Mutations in a nanobody designed against Ecp2

The target was an Ecp2 effector protein domain-containing protein from leotiomyceta.

Target sequence: MLSNLIKLVSMALIGRAMAAPSPINPVMRVCYETETPNQLCYTAPDNIPQDVLVEDVQFIASYLRSYGAQIRTGRLFNMAAADAPDCGEWLVYAHGTAQAIAKHIDNTVNSSVLFADIATTIDGGVGANETQIAASLLGCGTDGGSLGVLVNTANPTYSGSTYPAGYVTSGILIKIVASGA

Starting nanobody, numbered sequentially along its chain: EVQLVESGGGLVQPGGSLRLSCAASGRTFSIKFMAWFRQAPGQEREFVAGIRIGSGRTLYADSVRGRFTNSRDNSKNTLYLQMNSLRAEDTAVYYCAALEVIRGGQQLKAENFDYWGQGTLVTVSS

Predicted complex (target, then binder):
């Protein structure tokens, strides 16, 4: 029962993803396409609007929240740096016109967050008021957007025995984009 | 690989009109977004207008909104730019560009586009 069955798809260039070794340290993959965790809506003309249906985005959040709740302590979404090299992106879930993408935005950490917090990042949380919705990815409307996971640091899972040792809650960015094809 | 070939540039007086064409060939089914950029002497290439393949949604830089119209003929894999009410500041080499993947968060900057045409010169001068 692997919640993250979508494999990291790295278009590993023919064994040469980083040919220039550092002089002192082993070759470390640098995050060349870094993005901030701040909300960014993909609004024209600076960005390409994604033309997603809001109800499809809402469905994704509801699905991920339910999926997370199947584990009593909360299901964790893990992105180890080695599994998402060079700030790699993973498909989390697609529905209708929309898909949620997780991007690892800090090569120096292994990241783990609750699926419930991913859902809150998308829809603002259960019973969200207008301010919470505006600060979530629903706040980007049909354009889609990106936002760092809104982590509820008070959740005891983050300090409990099921949380992976050496992992941190930072470093994951959620994107809402048009579904592929 | 995709090849893009622009045409339709020329000399026009202020207030005049021109229609640019960009013919796409090769693996055109992989293209998700097509755009026009322009470059004036001494300046970087700047976004002018774009269109999402499939939905047909068009985007315009603020400087051209209301004067330029982007459109596409799907049967010919050709992107058009109708330029009306031309001004001296519209003088530039106009480039067609294309994207295979829209990753979200891509700014409409030249460095983020996969394929480029050779350019066509537009001169607006009295």
């Amino acid at each position: 029962m692997l919640s993250n069955l979508i494999k990291l798809v790295s278009m590993a260039l023919i064994g040469r993803a980083m040919a220039a070794p550092s002089p002192i340290n082993p070759v470390m993959r640098v995050c060349y396409e870094t993005e901030t965790p701040n909300q960014l809506c993909y609004t024209a003309p600076d960005n390409i609007p994604q033309d997603v249906l809001v109800e499809d985005v809402q469905f994704i959040a509801s699905y991920l929240r339910s999926y997370g709740a199947q584990i009593r302590t909360g299901r964790l979404f893990n992105m180890a740096a080695a599994d998402a090299p060079d700030c790699g992106e993973w498909l989390v879930y697609a529905h209708g016109t929309a898909q949620a993408i997780a991007k690892h935005i800090d090569n120096t950490v292994n990241s783990s967050v609750l699926f419930a917090d991913i859902a809150t990042t998308i829809d603002g949380g259960v019973g969200a008021n207008e301010t919470q919705i505006a600060a979530s990815l629903l706040g980007c409307g049909t354009d889609g957007g990106s936002l760092g996971v809104l982590v509820n640091t008070a959740n005891p899972t983050y300090s409990g025995s099921t949380y992976p040792a050496g992992y941190v809650t930072s470093g994951i960015l959620i994107k809402i984009v048009a579904s592929g094809a | 690989e995709v090849q893009l070939v622009e045409s339709g540039g020329g000399l026009v007086q202020p207030g005049g009109s021109l229609r640019l064409s960009c013919a796409a060939s090769g693996r055109t089914f992989s293209i998700k977004f097509m755009a026009w950029f322009r470059q004036a002497p001494g300046q970087e290439r700047e976004f002018v207008a774009g269109i999402r393949i499939g939905s047909g949604r068009t985007l315009y830089a603020d400087s051209v909104r209301g004067r330029f119209t982007n459109s596409r003929d799907n049967s010919k894999n050709t992107l058009y730019l109708q330029m009306n009410s031309l001004r001296a500041e519209d003088t530039a080499v106009y480039y067609c560009a294309a994207l295979e993947v829209i990753r979200g968060g891509q700014q409409l900057k030249a460095e983020n586009f996969d394929y480029w045409g050779q350019g066509t010169l537009v001169t607006v001068s009295s």

All structures and binding outcomes were predicted from models of the complex rather than measured.

The first step put isoleucine in place of the nanobody's Arg52 (CDR2) and methionine in place of Gln106 (CDR3). Predicted affinity was essentially unchanged, and the starting design was kept. Arg52 had formed a salt bridge with target Asp51 and hydrogen-bonded to the backbone of Pro49 and Gln50. Ile52 instead packed against target Ile48, perhaps offsetting those losses, while Met106, like the glutamine, only grazed the target.

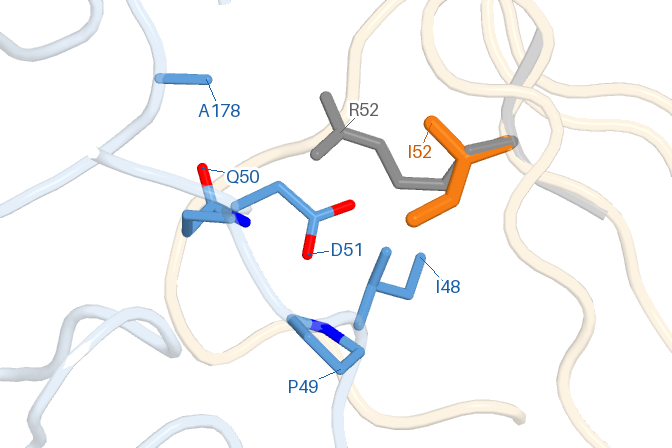
Isoleucine in place of Arg52 near target Ile48 to Asp51, with the old side chain gray, the new one orange and target residues blue. Here and below, any dashes link polar atoms that lie close in one sampled model; the text follows the consensus of the predictions, so the two can differ.

Tyrosines in place of Phe33 (CDR1) and Leu108 (CDR3) came next, and predicted affinity fell sharply. Both original residues had rested on target Ile48, and Leu108 had also made a backbone hydrogen bond with target Asp46. The variant could not be placed reliably, leaving the cause uncertain.

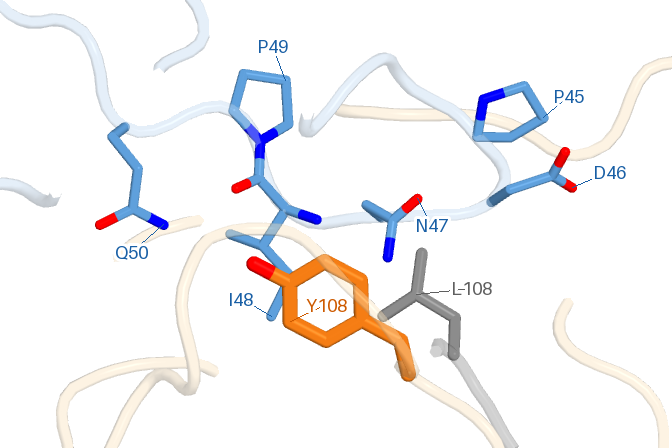
Tyrosine in place of Leu108, overlaid on the earlier pose near target Asp46 and Ile48.

With asparagine in place of Ser55 (CDR2) and valine in place of Gly104 (CDR3), the nanobody scored far below the starting design and had no dependable pose. Ser55 had only brushed target Asp51, whereas the Gly104 backbone had hydrogen-bonded to Lys175, in a target strand. A branched side chain may not have suited that close approach.

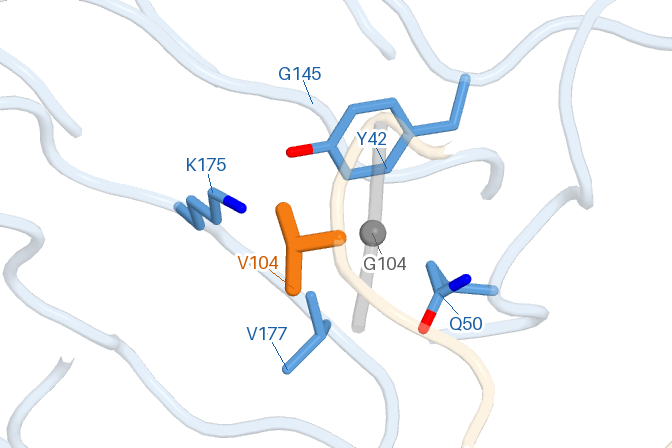
Valine in place of Gly104, overlaid on the earlier pose near target Tyr42, Lys175 and Val177.

The fourth step combined asparagine in place of Arg52, valine in place of Arg103 and tryptophan in place of Gln107, the latter two in CDR3. It was predicted to weaken binding greatly. Arg52's salt bridge was forfeited, and Arg103's backbone bond to target Lys175 may have been disturbed, but the pose was too uncertain to single out a cause.

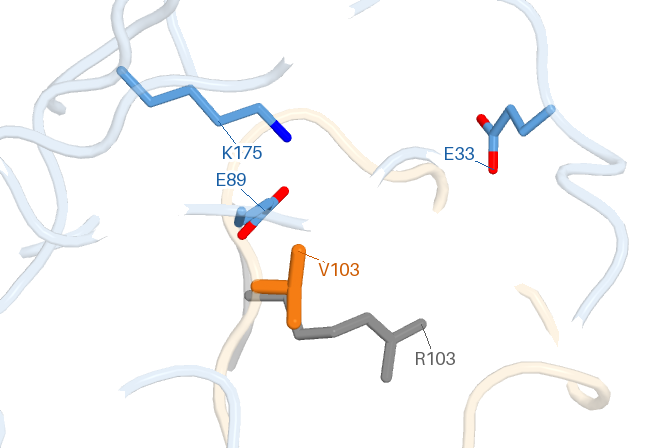
Valine in place of Arg103, with target Glu33, Glu89 and Lys175.

Asparagine in place of Gly104 and leucine in place of Gly105 underperformed severely in silico, with no credible pose. The glycines had lain beside target Lys175 and Tyr42, respectively, where their small size and flexibility may have let CDR3 fit.

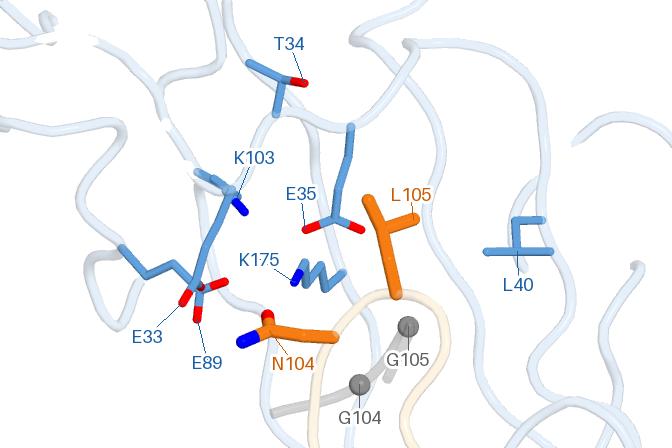
Asparagine and leucine in place of Gly104 and Gly105, overlaid on the earlier pose near target Glu35, Leu40 and Lys175.

Serine in place of Gly104, with alanine in place of Leu108, lowered predicted affinity steeply. Ser104 lost the bond to target Lys175, and Ala108 kept its backbone bond to Asp46 but no longer packed on Ile48. The nanobody shifted, and new contacts between its Gln106 and target Ile48 apparently did not compensate.

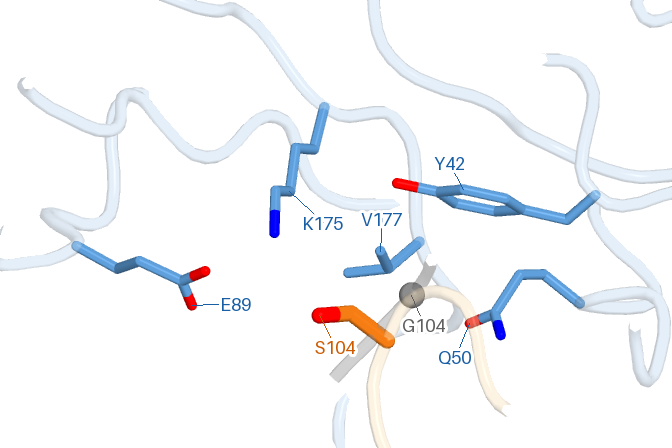
Serine in place of Gly104, with target Gln50, Glu89, Lys175 and Val177.

The seventh step, arginine in place of Gln106 and glycine in place of Gln107, was predicted to diminish binding. Both glutamines had touched the target only lightly, and Arg106 gained a salt bridge with target Glu33, so the contacts did not explain the decline.

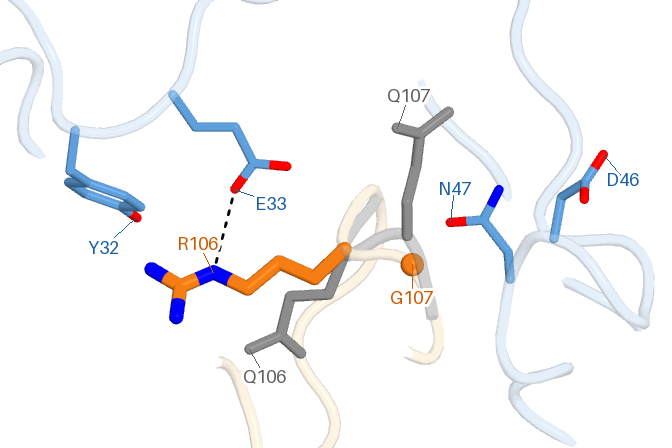
Arginine and glycine in place of Gln106 and Gln107, with target Glu33, Asp46 and Asn47.

Methionine in place of Gln107 and arginine in place of Leu108 scored far below the starting design, which remained the best design so far. No reliable pose emerged, but a charged side chain was plausibly a poor substitute for leucine against target Ile48.

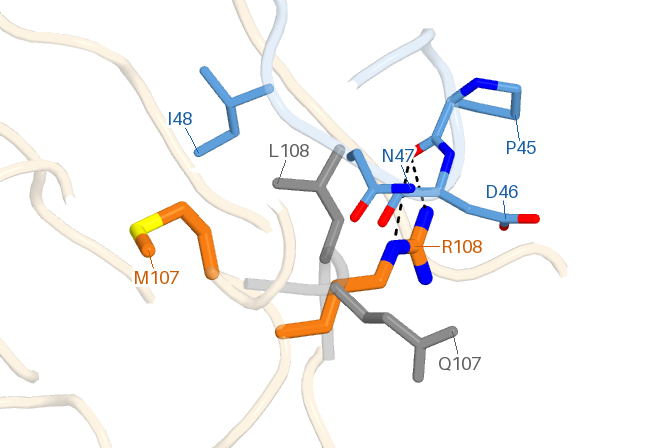
Methionine and arginine in place of Gln107 and Leu108, with target Pro45 to Ile48.

The ninth step changed CDR2, with isoleucine in place of Arg52, arginine in place of Gly54 and threonine in place of Ser55. Predicted affinity rose, and all three mutations were carried forward. Ile52 packed on target Ile48 and Pro49. Arg54 hydrogen-bonded to the backbone of target Gln50 and Asp51, where glycine had made no lasting contact, and Thr55 both packed against and hydrogen-bonded to Asp51. These neighbors seemed to take over Arg52's polar role, although their separate contributions were unknown.

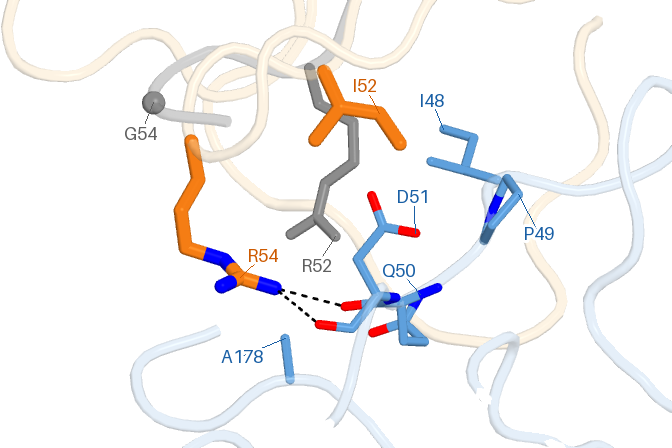
Isoleucine and arginine in place of Arg52 and Gly54, with target Ile48 to Asp51.

On that background, histidine in place of Arg57 (CDR2) and methionine in place of Gln106 were predicted to strengthen binding, giving a new best design so far. Arg57's salt bridges with target Asp51 and Asp143 disappeared, but His57 stayed against Pro49 while packing on and hydrogen-bonding to Asp51. Met106 now packed on target Ile48, which glutamine had merely grazed. Close packing may have been worth more than the charge pairs.

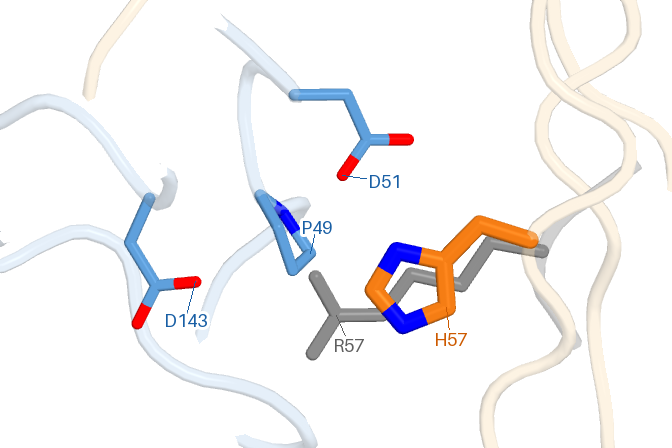
Histidine in place of Arg57, with target Pro49, Asp51 and Asp143.

Isoleucine in place of Leu59 (CDR2), alanine in place of Gly105 and phenylalanine in place of Leu108 scored far below the best design so far. Ile59 extended leucine's packing on target Ala44 and Pro49 to Pro45 and Ile48. However, Ala105 traded a backbone bond with target Asn47 for packing on Tyr42, and Phe108 lay along Asp46 to Ile48 without leucine's contact with Pro45. Either loss could have contributed.

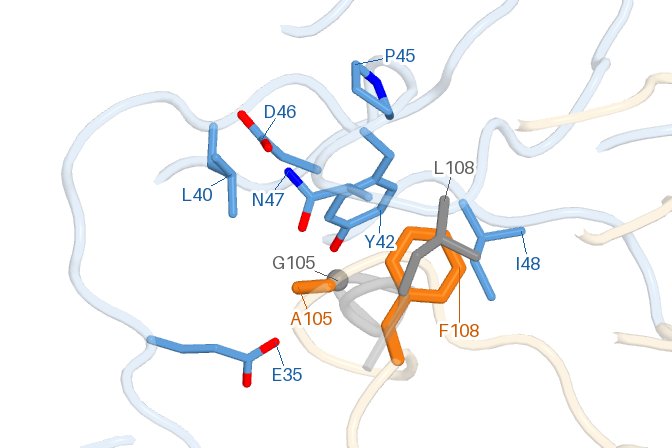
Alanine and phenylalanine in place of Gly105 and Leu108, with target Tyr42 and Pro45 to Ile48.

The twelfth step restored arginine in place of both Ile52 and His57, and predicted affinity fell. Arg57 regained its salt bridges, and the nanobody's Arg103 formed one with target Glu33. Arg52 bonded to the target's Pro49 backbone and packed on Gln50, but gave up isoleucine's packing on Ile48 and Pro49. Added charge pairs again brought no net benefit.

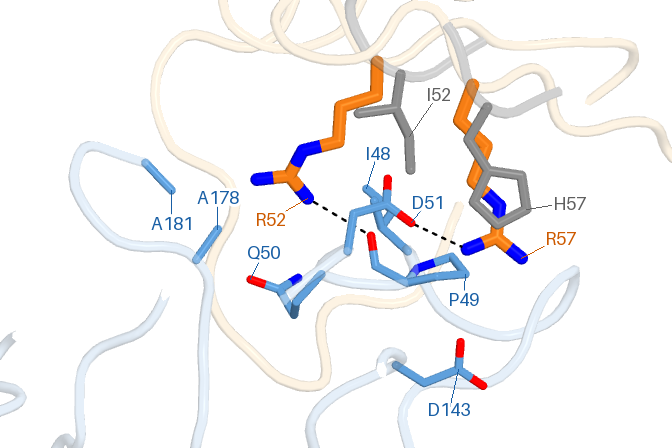
Arginines in place of Ile52 and His57, with target Ile48 to Asp51 and Asp143.

Leucine in place of Phe33, with arginine in place of Ile52, scored about level with the best design so far and was not adopted. Leu33 largely withdrew from target Ile48, Arg52 bonded to the Pro49 backbone, and the nanobody's Leu108 gained packing on target Asn47. Since Arg52 was tolerated here, the preceding decline may have owed more to losing His57.

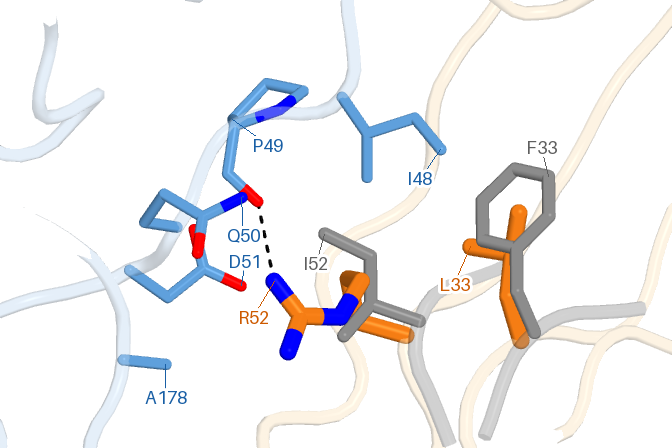
Leucine and arginine in place of Phe33 and Ile52, with target Ile48 to Asp51.

Valine in place of Phe33 and tyrosine in place of Gly105 underperformed in silico. Val33 scarcely reached target Ile48, and the nanobody's Ile52 also stopped packing there. Tyr105 leaned on target Glu35 but lacked glycine's backbone bond to Asn47.

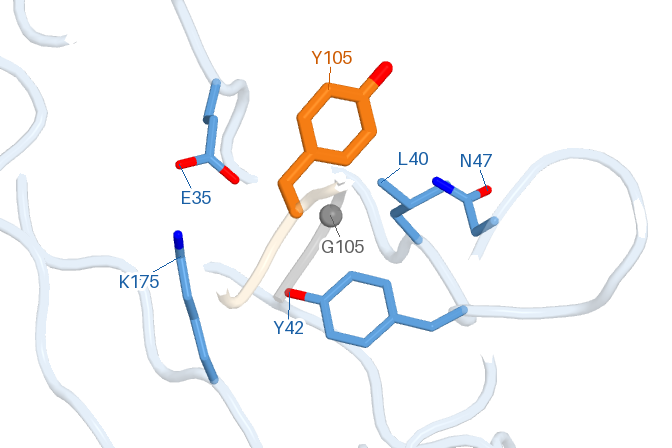
Tyrosine in place of Gly105, with target Glu35, Tyr42 and Asn47.

Valine in place of Phe33, now paired with arginine in place of Gln107, was predicted to boost binding, and both were kept. Val33 and Ile52 again gave up packing on target Ile48, while Leu108 gained it on target Asn47. Arg107, like glutamine, only skirted target Asp46 and Asn47, so the contacts explained little of the gain. The result suggested that Tyr105, rather than Val33, had been the preceding step's liability.

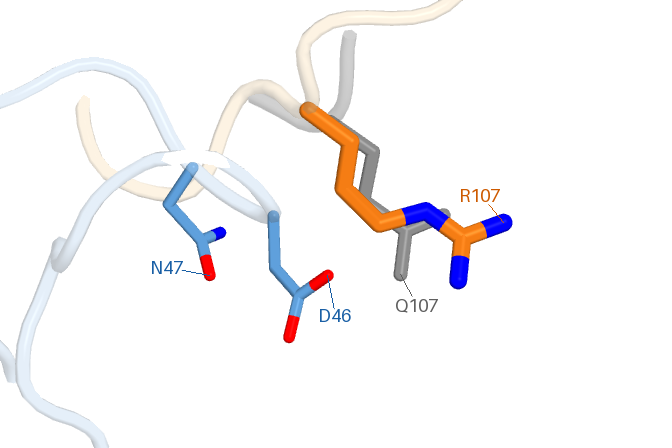
Arginine in place of Gln107, with target Asp46 and Asn47.

This variant was the best overall and scored far above the start, with a confidently modeled interface. It carried Val33, Ile52, Arg54, Thr55, His57, Met106 and Arg107.

Final sequence: EVQLVESGGGLVQPGGSLRLSCAASGRTFSIKVMAWFRQAPGQEREFVAGIIIRTGHTLYADSVRGRFTNSRDNSKNTLYLQMNSLRAEDTAVYYCAALEVIRGGMRLKAENFDYWGQGTLVTVSS

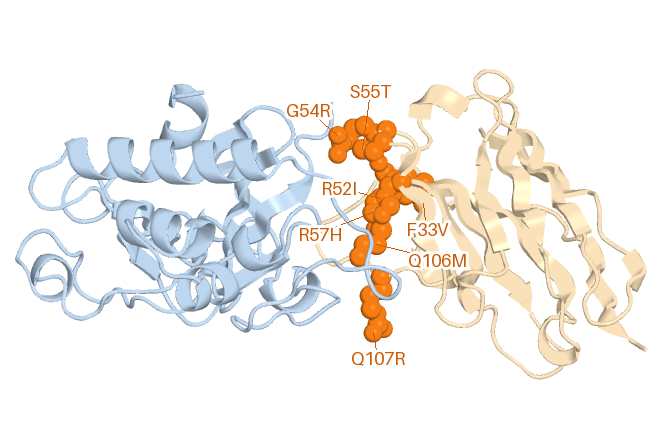
The final complex, with the target pale blue, the nanobody pale orange and side chains that differ from the start as orange spheres.

Overall, the predictions favored a binder that covered the target loop from Ala44 to Asp51. Its nonpolar residues were best met by hydrophobic side chains: the nanobody's Ile102, Met106 and Leu108 on target Ile48, Ile52 and Leu59 on target Pro49, and framework Phe47 on target Pro45. Around target Gln50 and Asp51, the models favored hydrogen-bonding side chains, supplied by Arg54, Thr55 and His57. CDR3 added backbone bonds from Gly104, Gly105, Met106 and Leu108 to target Lys175, Asn47, Ile48 and Asp46, respectively. Binder positions 33 and 52 tolerated some variety, and extra salt bridges were no guarantee of higher predicted affinity. The predictions argued most clearly against replacing Gly104, Gly105 or Leu108, since every variant that did so lost ground, although none of those mutations was tested alone.